Client: What surface does this minibinder cover?

Consultant: A mostly helical patch of a Leptospira MerR HTH family regulatory protein, with hydrophobic side chains flanked by charged ones. All structures and binding outcomes here come from computation, not measurement.

Client: The target sequence is: MLIGEFSRKSKLTREAIRFYEKEGLLVGTRKDNNYREYSEKDIRVVQFIASLKELGFTLPEIKNILDLYNSEQKCKDVQRKLEKNLENIENKLTTLKNVKENLLKSIKECEENPDKKSCNIIAKILL

The 72-residue starting binder is: SVSREEFDRAMDRLFAKVERLRRLRRRLRAVRAANGDGGGDDARRLRRAVRRARRRGMRAYARAQVMMPQLN

Backbone model:
Amino acid sequence: MLIGEFSRKSKLTREAIRFYEKEGLLVGTRKDNNYREYSEKDIRVVQFIASLKELGFTLPEIKNILDLYNSEQKCKDVQRKLEKNLENIENKLTTLKNVKENLLKSIKECEENPDKKSCNIIAKILL
Amino acid sequence: SVSREEFDRAMDRLFAKVERLRRLRRRLRAVRAANGDGGGDDARRLRRAVRRARRRGMRAYARAQVMMPQLN
Repeated sequence: MLIGEFSRKSKLTREAIRFYEKEGLLVGTRKDNNYREYSEKDIRVVQFIASLKELGFTLPEIKNILDLYNSEQKCKDVQRKLEKNLENIENKLTTLKNVKENLLKSIKECEENPDKKSCNIIAKILL
Repeated sequence: SVSREEFDRAMDRLFAKVERLRRLRRRLRAVRAANGDGGGDDARRLRRAVRRARRRGMRAYARAQVMMPQLN
């Protein structure tokens, strides 16, 4: 299908489609005079990209995921990449958990001392 | 191993969960625009619904991603 029909079916603007091609996320089949054709597989690729964006992934992160999804690499190499991504996610979760625990502690200190003229919480964080 | 059909169903589930998340986010933006920033019981209820929908979307993505190395 040509870009007009593809734009309607994918629910993307032509600008968004061209941007995805520029970033290497989408590859249309080139025809004579620079016309591009798109397949139903390309619709599912665009839906996947849009889904990951809605979930908060950045374009570089999405590119890495697509390389795993469309890769002809051995399962060993894919597993290694997935394990590294899992480790990065676990590190982020640990950091957020620690920030949450520190916030809960600080809230409790304020509740126990509502008339305290100064809170040293910011000084502890900055030092 | 995982069949192509099982994987496609997991992908369709991901797409459905994200569409619900997108719809809820649009509703939340509309409520905030009508009632001002951060206000109202409707906005708080929608924020909780958005948070739940995002978690469900992330779980659906995680399920699909685990299937990728097991495709035949």

The first replacement is p.Arg25Phe, in binder helix 1. The arginine forms a salt bridge with target Glu54 and hydrogen-bonds to its backbone. What happens?

Consultant: Predicted affinity decreases sharply against the incumbent, meaning the best design so far. No reliable pose emerges, probably because phenylalanine can make neither polar interaction.

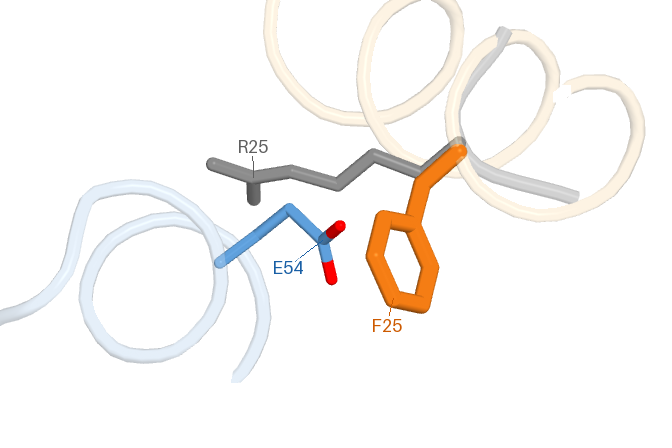
p.Arg25Phe overlaid on the earlier pose near Glu54, with the old side chain gray, the new one orange and target residues blue. Here and below, any dashes link polar atoms that lie close in one sampled model; the description keeps to bonds found in a majority of the models.

Client: What about p.Asp12Tyr, p.Val18Leu and p.Arg22Lys together? Binder Asp12 and Arg22 pair with target Arg44 and Glu54 respectively, while the valine touches target Ser51, Glu54 and Leu55.

Consultant: The set is predicted to be very harmful, and the binder's placement becomes uncertain. Losing the aspartate's charge may matter, but no replacement is isolated.

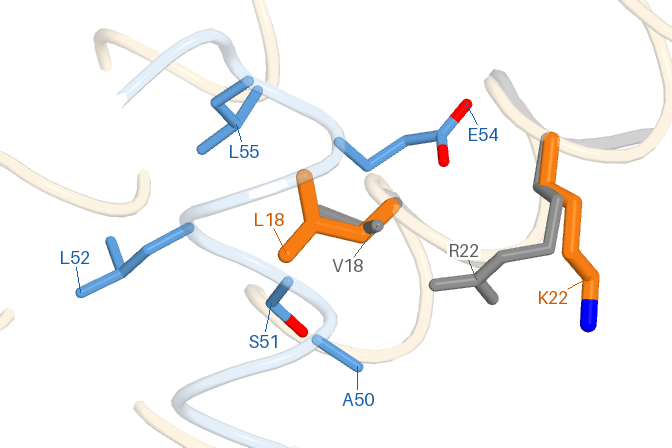
p.Val18Leu and p.Arg22Lys on the earlier pose, near target Ser51, Glu54 and Leu55.

Client: And p.Gly36Val, at a binder loop position without steady target contact?

Consultant: Predicted affinity increases, making this the incumbent. Valine makes no steady contact either, and binder Leu14 loses target Ser51, so the contacts don't explain the gain.

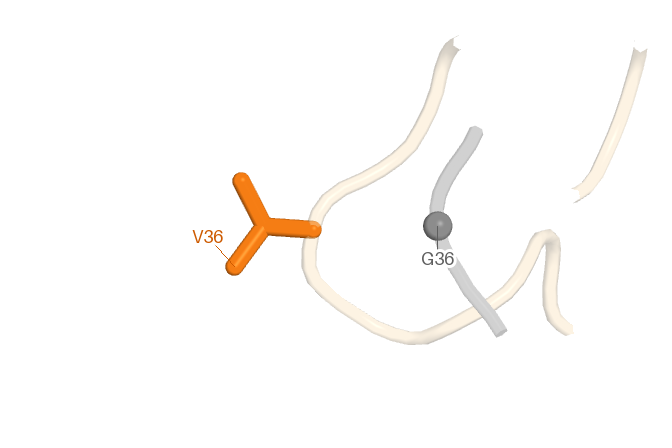
p.Gly36Val, with no target residue close enough to draw.

Client: In helix 2 come p.Arg54Phe, p.Tyr61Val and p.Gln65Leu. On the target, the arginine hydrogen-bonds to Leu55's backbone, the tyrosine meets Phe48, Leu52, Phe57 and Ile65, and the glutamine grazes Leu82 and Asn85.

Consultant: Together they are predicted to be helpful, and all carry forward. Phenylalanine rests on target Leu55 and Leu96, valine on target Leu52, and leucine on target Ile65 and Leu82. Binder Met58 and Pro69 gain target Ile89 and Val78 respectively. Nonpolar side chains plausibly suit this greasy surface, though none earns individual credit.

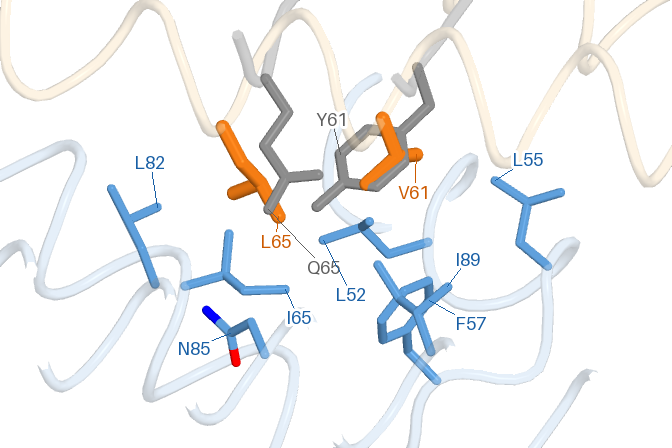
p.Tyr61Val and p.Gln65Leu among target Leu52, Phe57, Ile65 and Leu82.

Client: How does p.Gly57Ala fare? This helix 2 glycine just brushes target Leu55.

Consultant: Predicted affinity decreases. Alanine sits against that leucine, but binder Leu21 loses target Glu54. The added methyl may nudge the helices out of position.

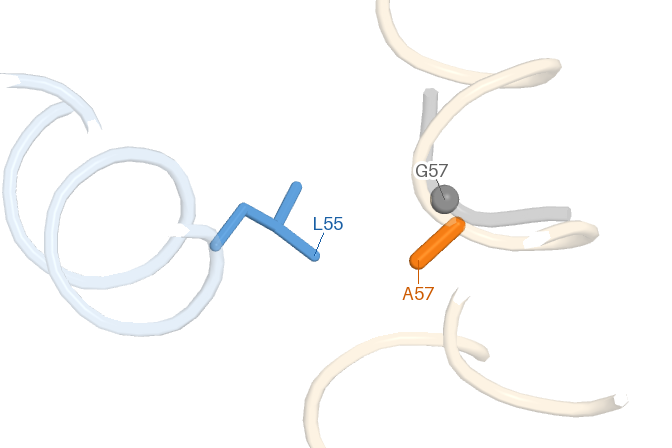
p.Gly57Ala beside target Leu55.

Client: Next door is p.Met58Tyr, where methionine contacts target Leu55, Phe57 and Ile89.

Consultant: Predicted affinity increases greatly, giving a new incumbent. Tyrosine lies against target Leu55, Phe57, Lys92, Leu93 and Leu96, and hydrogen-bonds to target Leu55's backbone. Binder Arg51 gains target Leu96 and Lys100, and binder Arg55 gains target Leu93. The ring probably fills the site while its hydroxyl anchors it.

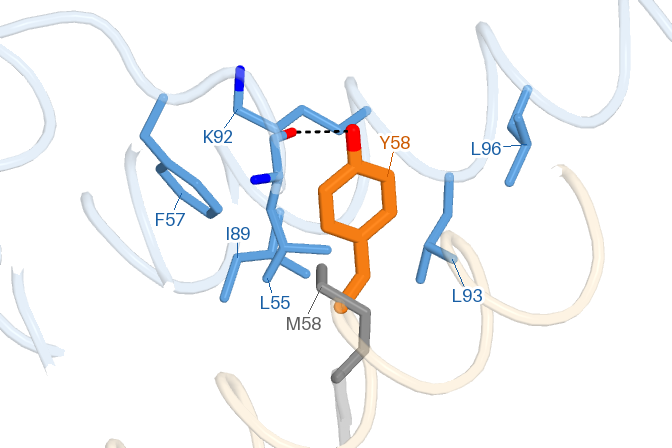
p.Met58Tyr among target Leu55, Phe57, Lys92, Leu93 and Leu96.

Client: Then p.Val18Ser, p.Arg22Lys and p.Tyr58Ile? The valine and tyrosine have the contacts already described; the arginine holds target Glu54 and the backbone of target Ala50.

Consultant: This trial is predicted to be very harmful, with no dependable pose. Isoleucine lacks tyrosine's ring and hydroxyl, and serine offers less nonpolar surface, but any of the three could contribute.

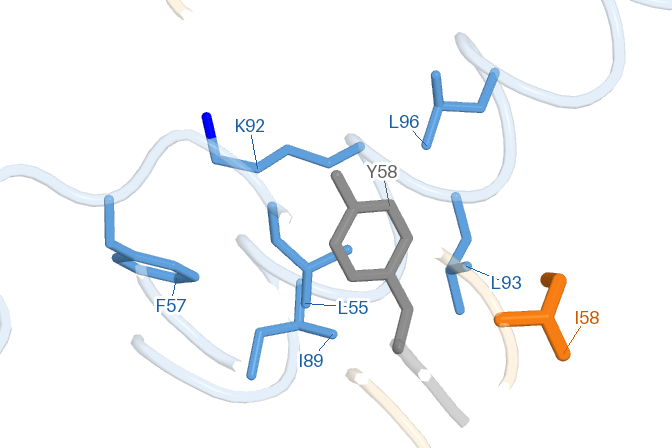
p.Tyr58Ile near target Leu55, Phe57 and Leu96.

Client: What of p.Phe54His, whose original ring leans on target Leu55 and Leu96?

Consultant: Predicted affinity decreases steeply. Histidine keeps both neighbors and hydrogen-bonds to target Leu55's backbone, yet binder Arg51 loses target Leu96, and binder Val61 and Ala62 lose target Ile89. A polar ring seems poorly suited to these leucines.

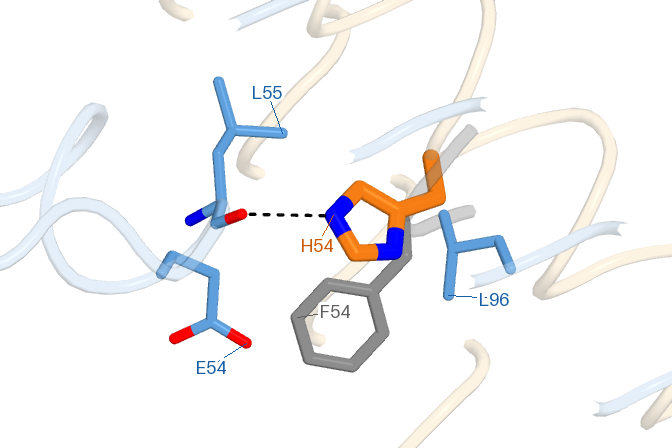
p.Phe54His with target Glu54, Leu55 and Leu96.

Client: And p.Ala43Leu, in helix 2, where alanine has no lasting target contact?

Consultant: It is predicted to be harmful. Leucine finds no partner either, while binder Arg51, Leu65 and Leu71 lose target Leu96, Ile89 and Gln73 respectively. No local contact explains those distant losses.

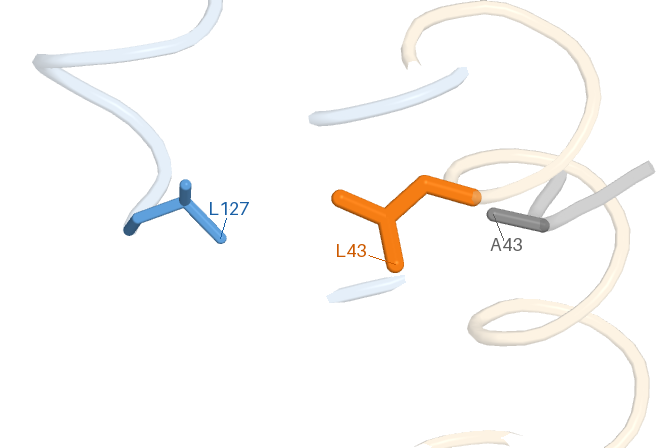
p.Ala43Leu near target Leu127.

Client: Late in helix 2, p.Gln70Leu replaces a glutamine that skims target Gln73.

Consultant: Predicted affinity decreases greatly, and the pose is unresolved. So faint a contact hardly accounts for that; perhaps this edge prefers a polar residue.

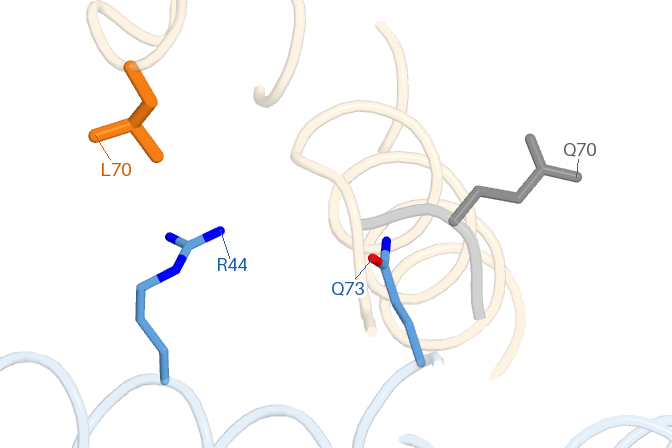
p.Gln70Leu on the earlier pose, with target Arg44 and Gln73.

Client: How about p.Arg47Tyr, p.Phe54Leu and p.Arg55Met? Binder Arg47 grazes target Leu127, the phenylalanine covers target Leu55 and Leu96, and binder Arg55 meets target Leu93.

Consultant: The combination is predicted to be very harmful. No trustworthy pose remains, and the cost of losing the position 54 ring can't be separated from that of removing two charges.

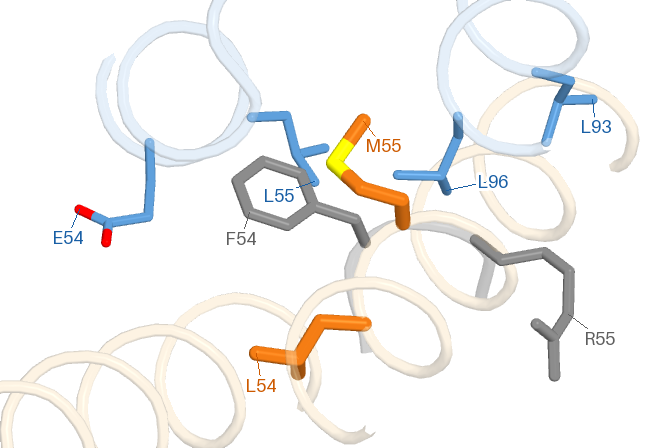
p.Phe54Leu and p.Arg55Met on the earlier pose, near target Leu55, Leu93 and Leu96.

Client: Another trial joins p.Arg4Met, p.Leu21Tyr and p.Leu71His. The arginine brushes target Tyr69, binder Leu21 touches target Glu54, and binder Leu71, in a loop, hydrogen-bonds through its backbone to target Gln73.

Consultant: There is a large decrease in predicted affinity, without a clear pose. Tyrosine might crowd target Glu54, but the cause remains open.

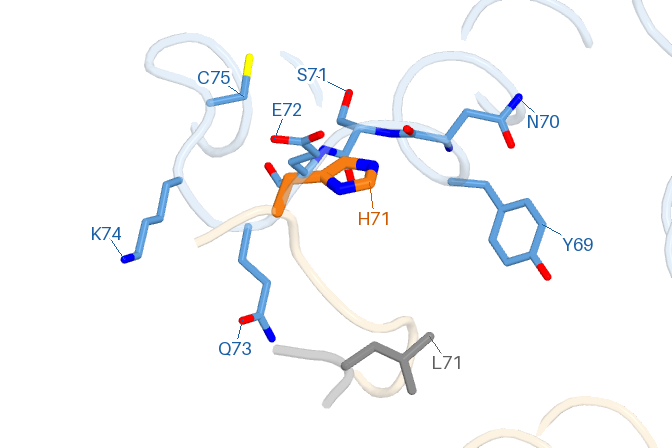
p.Leu71His on the earlier pose, beside target Tyr69 through Cys75.

Client: What does p.Phe15Ala do? This helix 1 ring lies against target Gln47 and Phe48.

Consultant: Predicted affinity decreases sharply. Alanine only grazes target Ser51, and binder Leu21, Arg51 and Ala62 lose contacts too. Removing the ring probably leaves a gap that unsettles both helices.

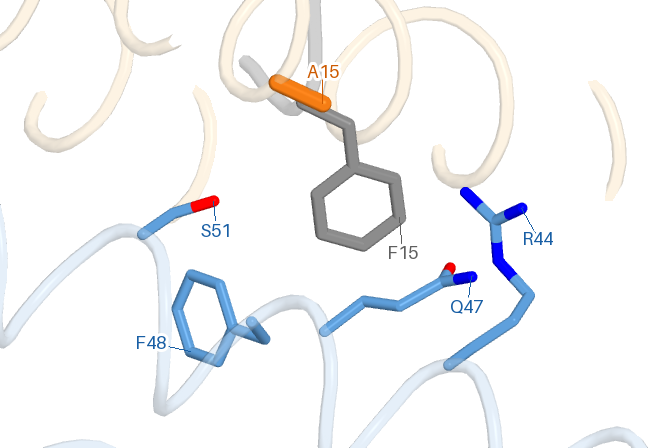
p.Phe15Ala facing target Gln47, Phe48 and Ser51.

Client: And p.Phe7Tyr, where the helix 1 phenylalanine rests on target Tyr69?

Consultant: That hydroxyl is predicted to be very harmful. The new ring scarcely reaches its partner, binder Asp8 loses its backbone hydrogen bond to target Arg44, and binder Tyr58 loses target Leu96. There may be no room for a polar tip.

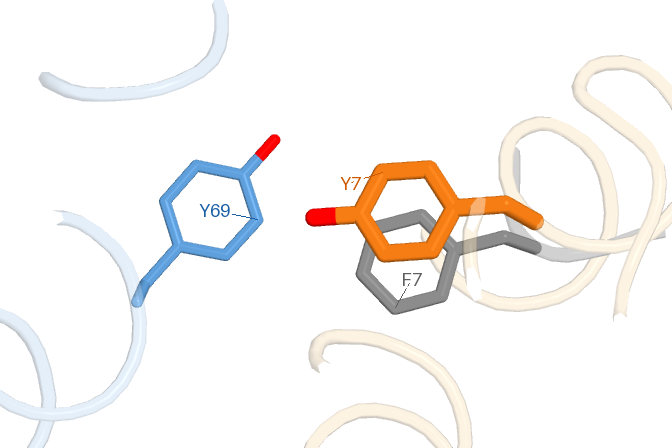
p.Phe7Tyr beside target Tyr69.

Client: In helix 2, p.Arg44Met changes the binder's own Arg44, which has no steady target partner.

Consultant: It is predicted to be harmless, with essentially no change, so the incumbent stays. Methionine reaches target Leu103 and Ile107, but this peripheral packing apparently adds little.

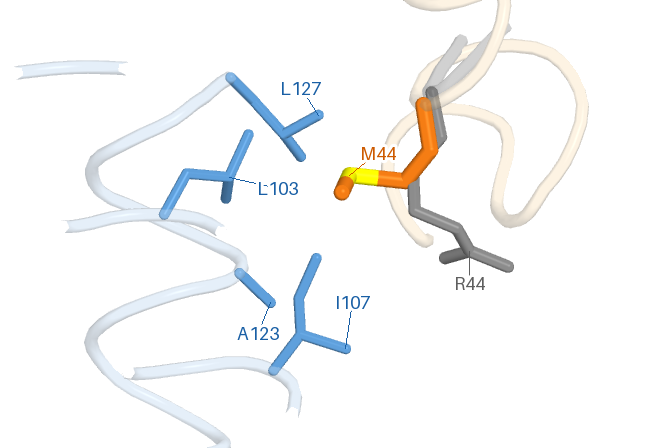
p.Arg44Met near target Leu103 and Ile107.

Client: What about p.Met68Lys? This helix 2 methionine nestles against target Phe48, Leu68 and Tyr69.

Consultant: Predicted affinity decreases greatly, and no convincing pose appears. Burying a charge among those hydrophobic side chains is the likely cost.

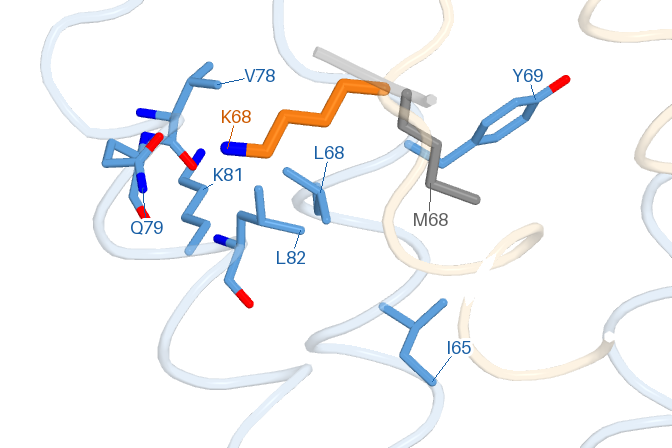
p.Met68Lys on the earlier pose, near target Ile65, Leu68 and Tyr69.

Client: And p.Phe15His, again replacing the ring on target Gln47 and Phe48?

Consultant: It is predicted to be harmful, though less so than alanine. Histidine keeps target Gln47 and hydrogen-bonds to target Ser51, but loses target Phe48; binder Asp8 and Leu71 lose backbone hydrogen bonds. A polar ring seems only a partial substitute.

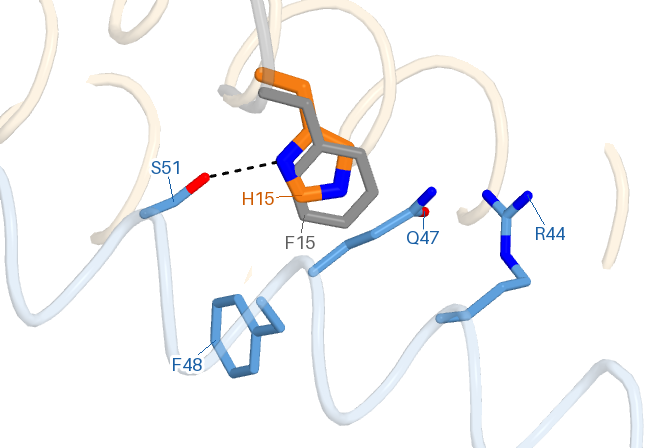
p.Phe15His facing target Gln47, Phe48 and Ser51.

Client: Which design is best overall?

Consultant: The one carrying p.Gly36Val, p.Arg54Phe, p.Met58Tyr, p.Tyr61Val and p.Gln65Leu. Its modelled interface is confident, and its predicted affinity is far above the start's.

Its sequence is: SVSREEFDRAMDRLFAKVERLRRLRRRLRAVRAANVDGGGDDARRLRRAVRRAFRRGYRAVARALVMMPQLN

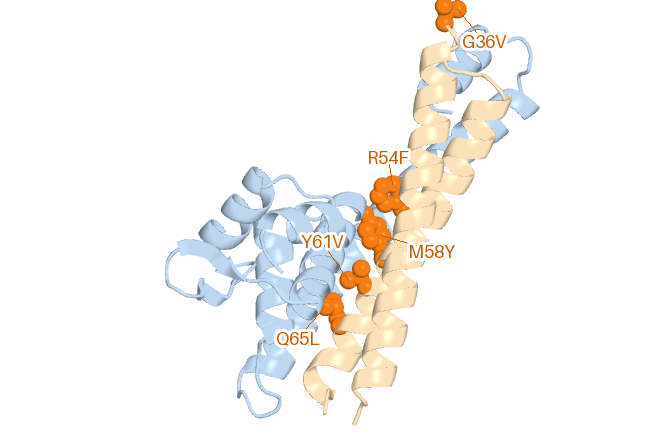
The final complex, with the target pale blue, the binder pale orange and side chains differing from the start as orange spheres.

Client: So what does this target want from a binder?

Consultant: On binder helix 2, the predictions favor hydrophobic packing against the target's leucine-rich surface: Tyr58 with its hydrogen bond, a nonpolar ring at 54 and uncharged Met68. Binder Val61 and Leu65 fit that pattern, though their support comes from a combined trial. The loop's Val36 is favored for unclear reasons.

On helix 1, they favor phenylalanines at 7 and 15, and Arg25 facing target Glu54. Binder Arg22 also pairs with that glutamate, and binder Asp8 and Asp12 with target Arg44, although none of those three is tested alone.

They argue against adding polarity or charge at binder positions 7, 15, 54 and 68, shrinking Phe15, enlarging Gly57, or making Arg25 or Gln70 hydrophobic. An extra contact is no assurance of higher predicted affinity, especially when established packing is lost elsewhere.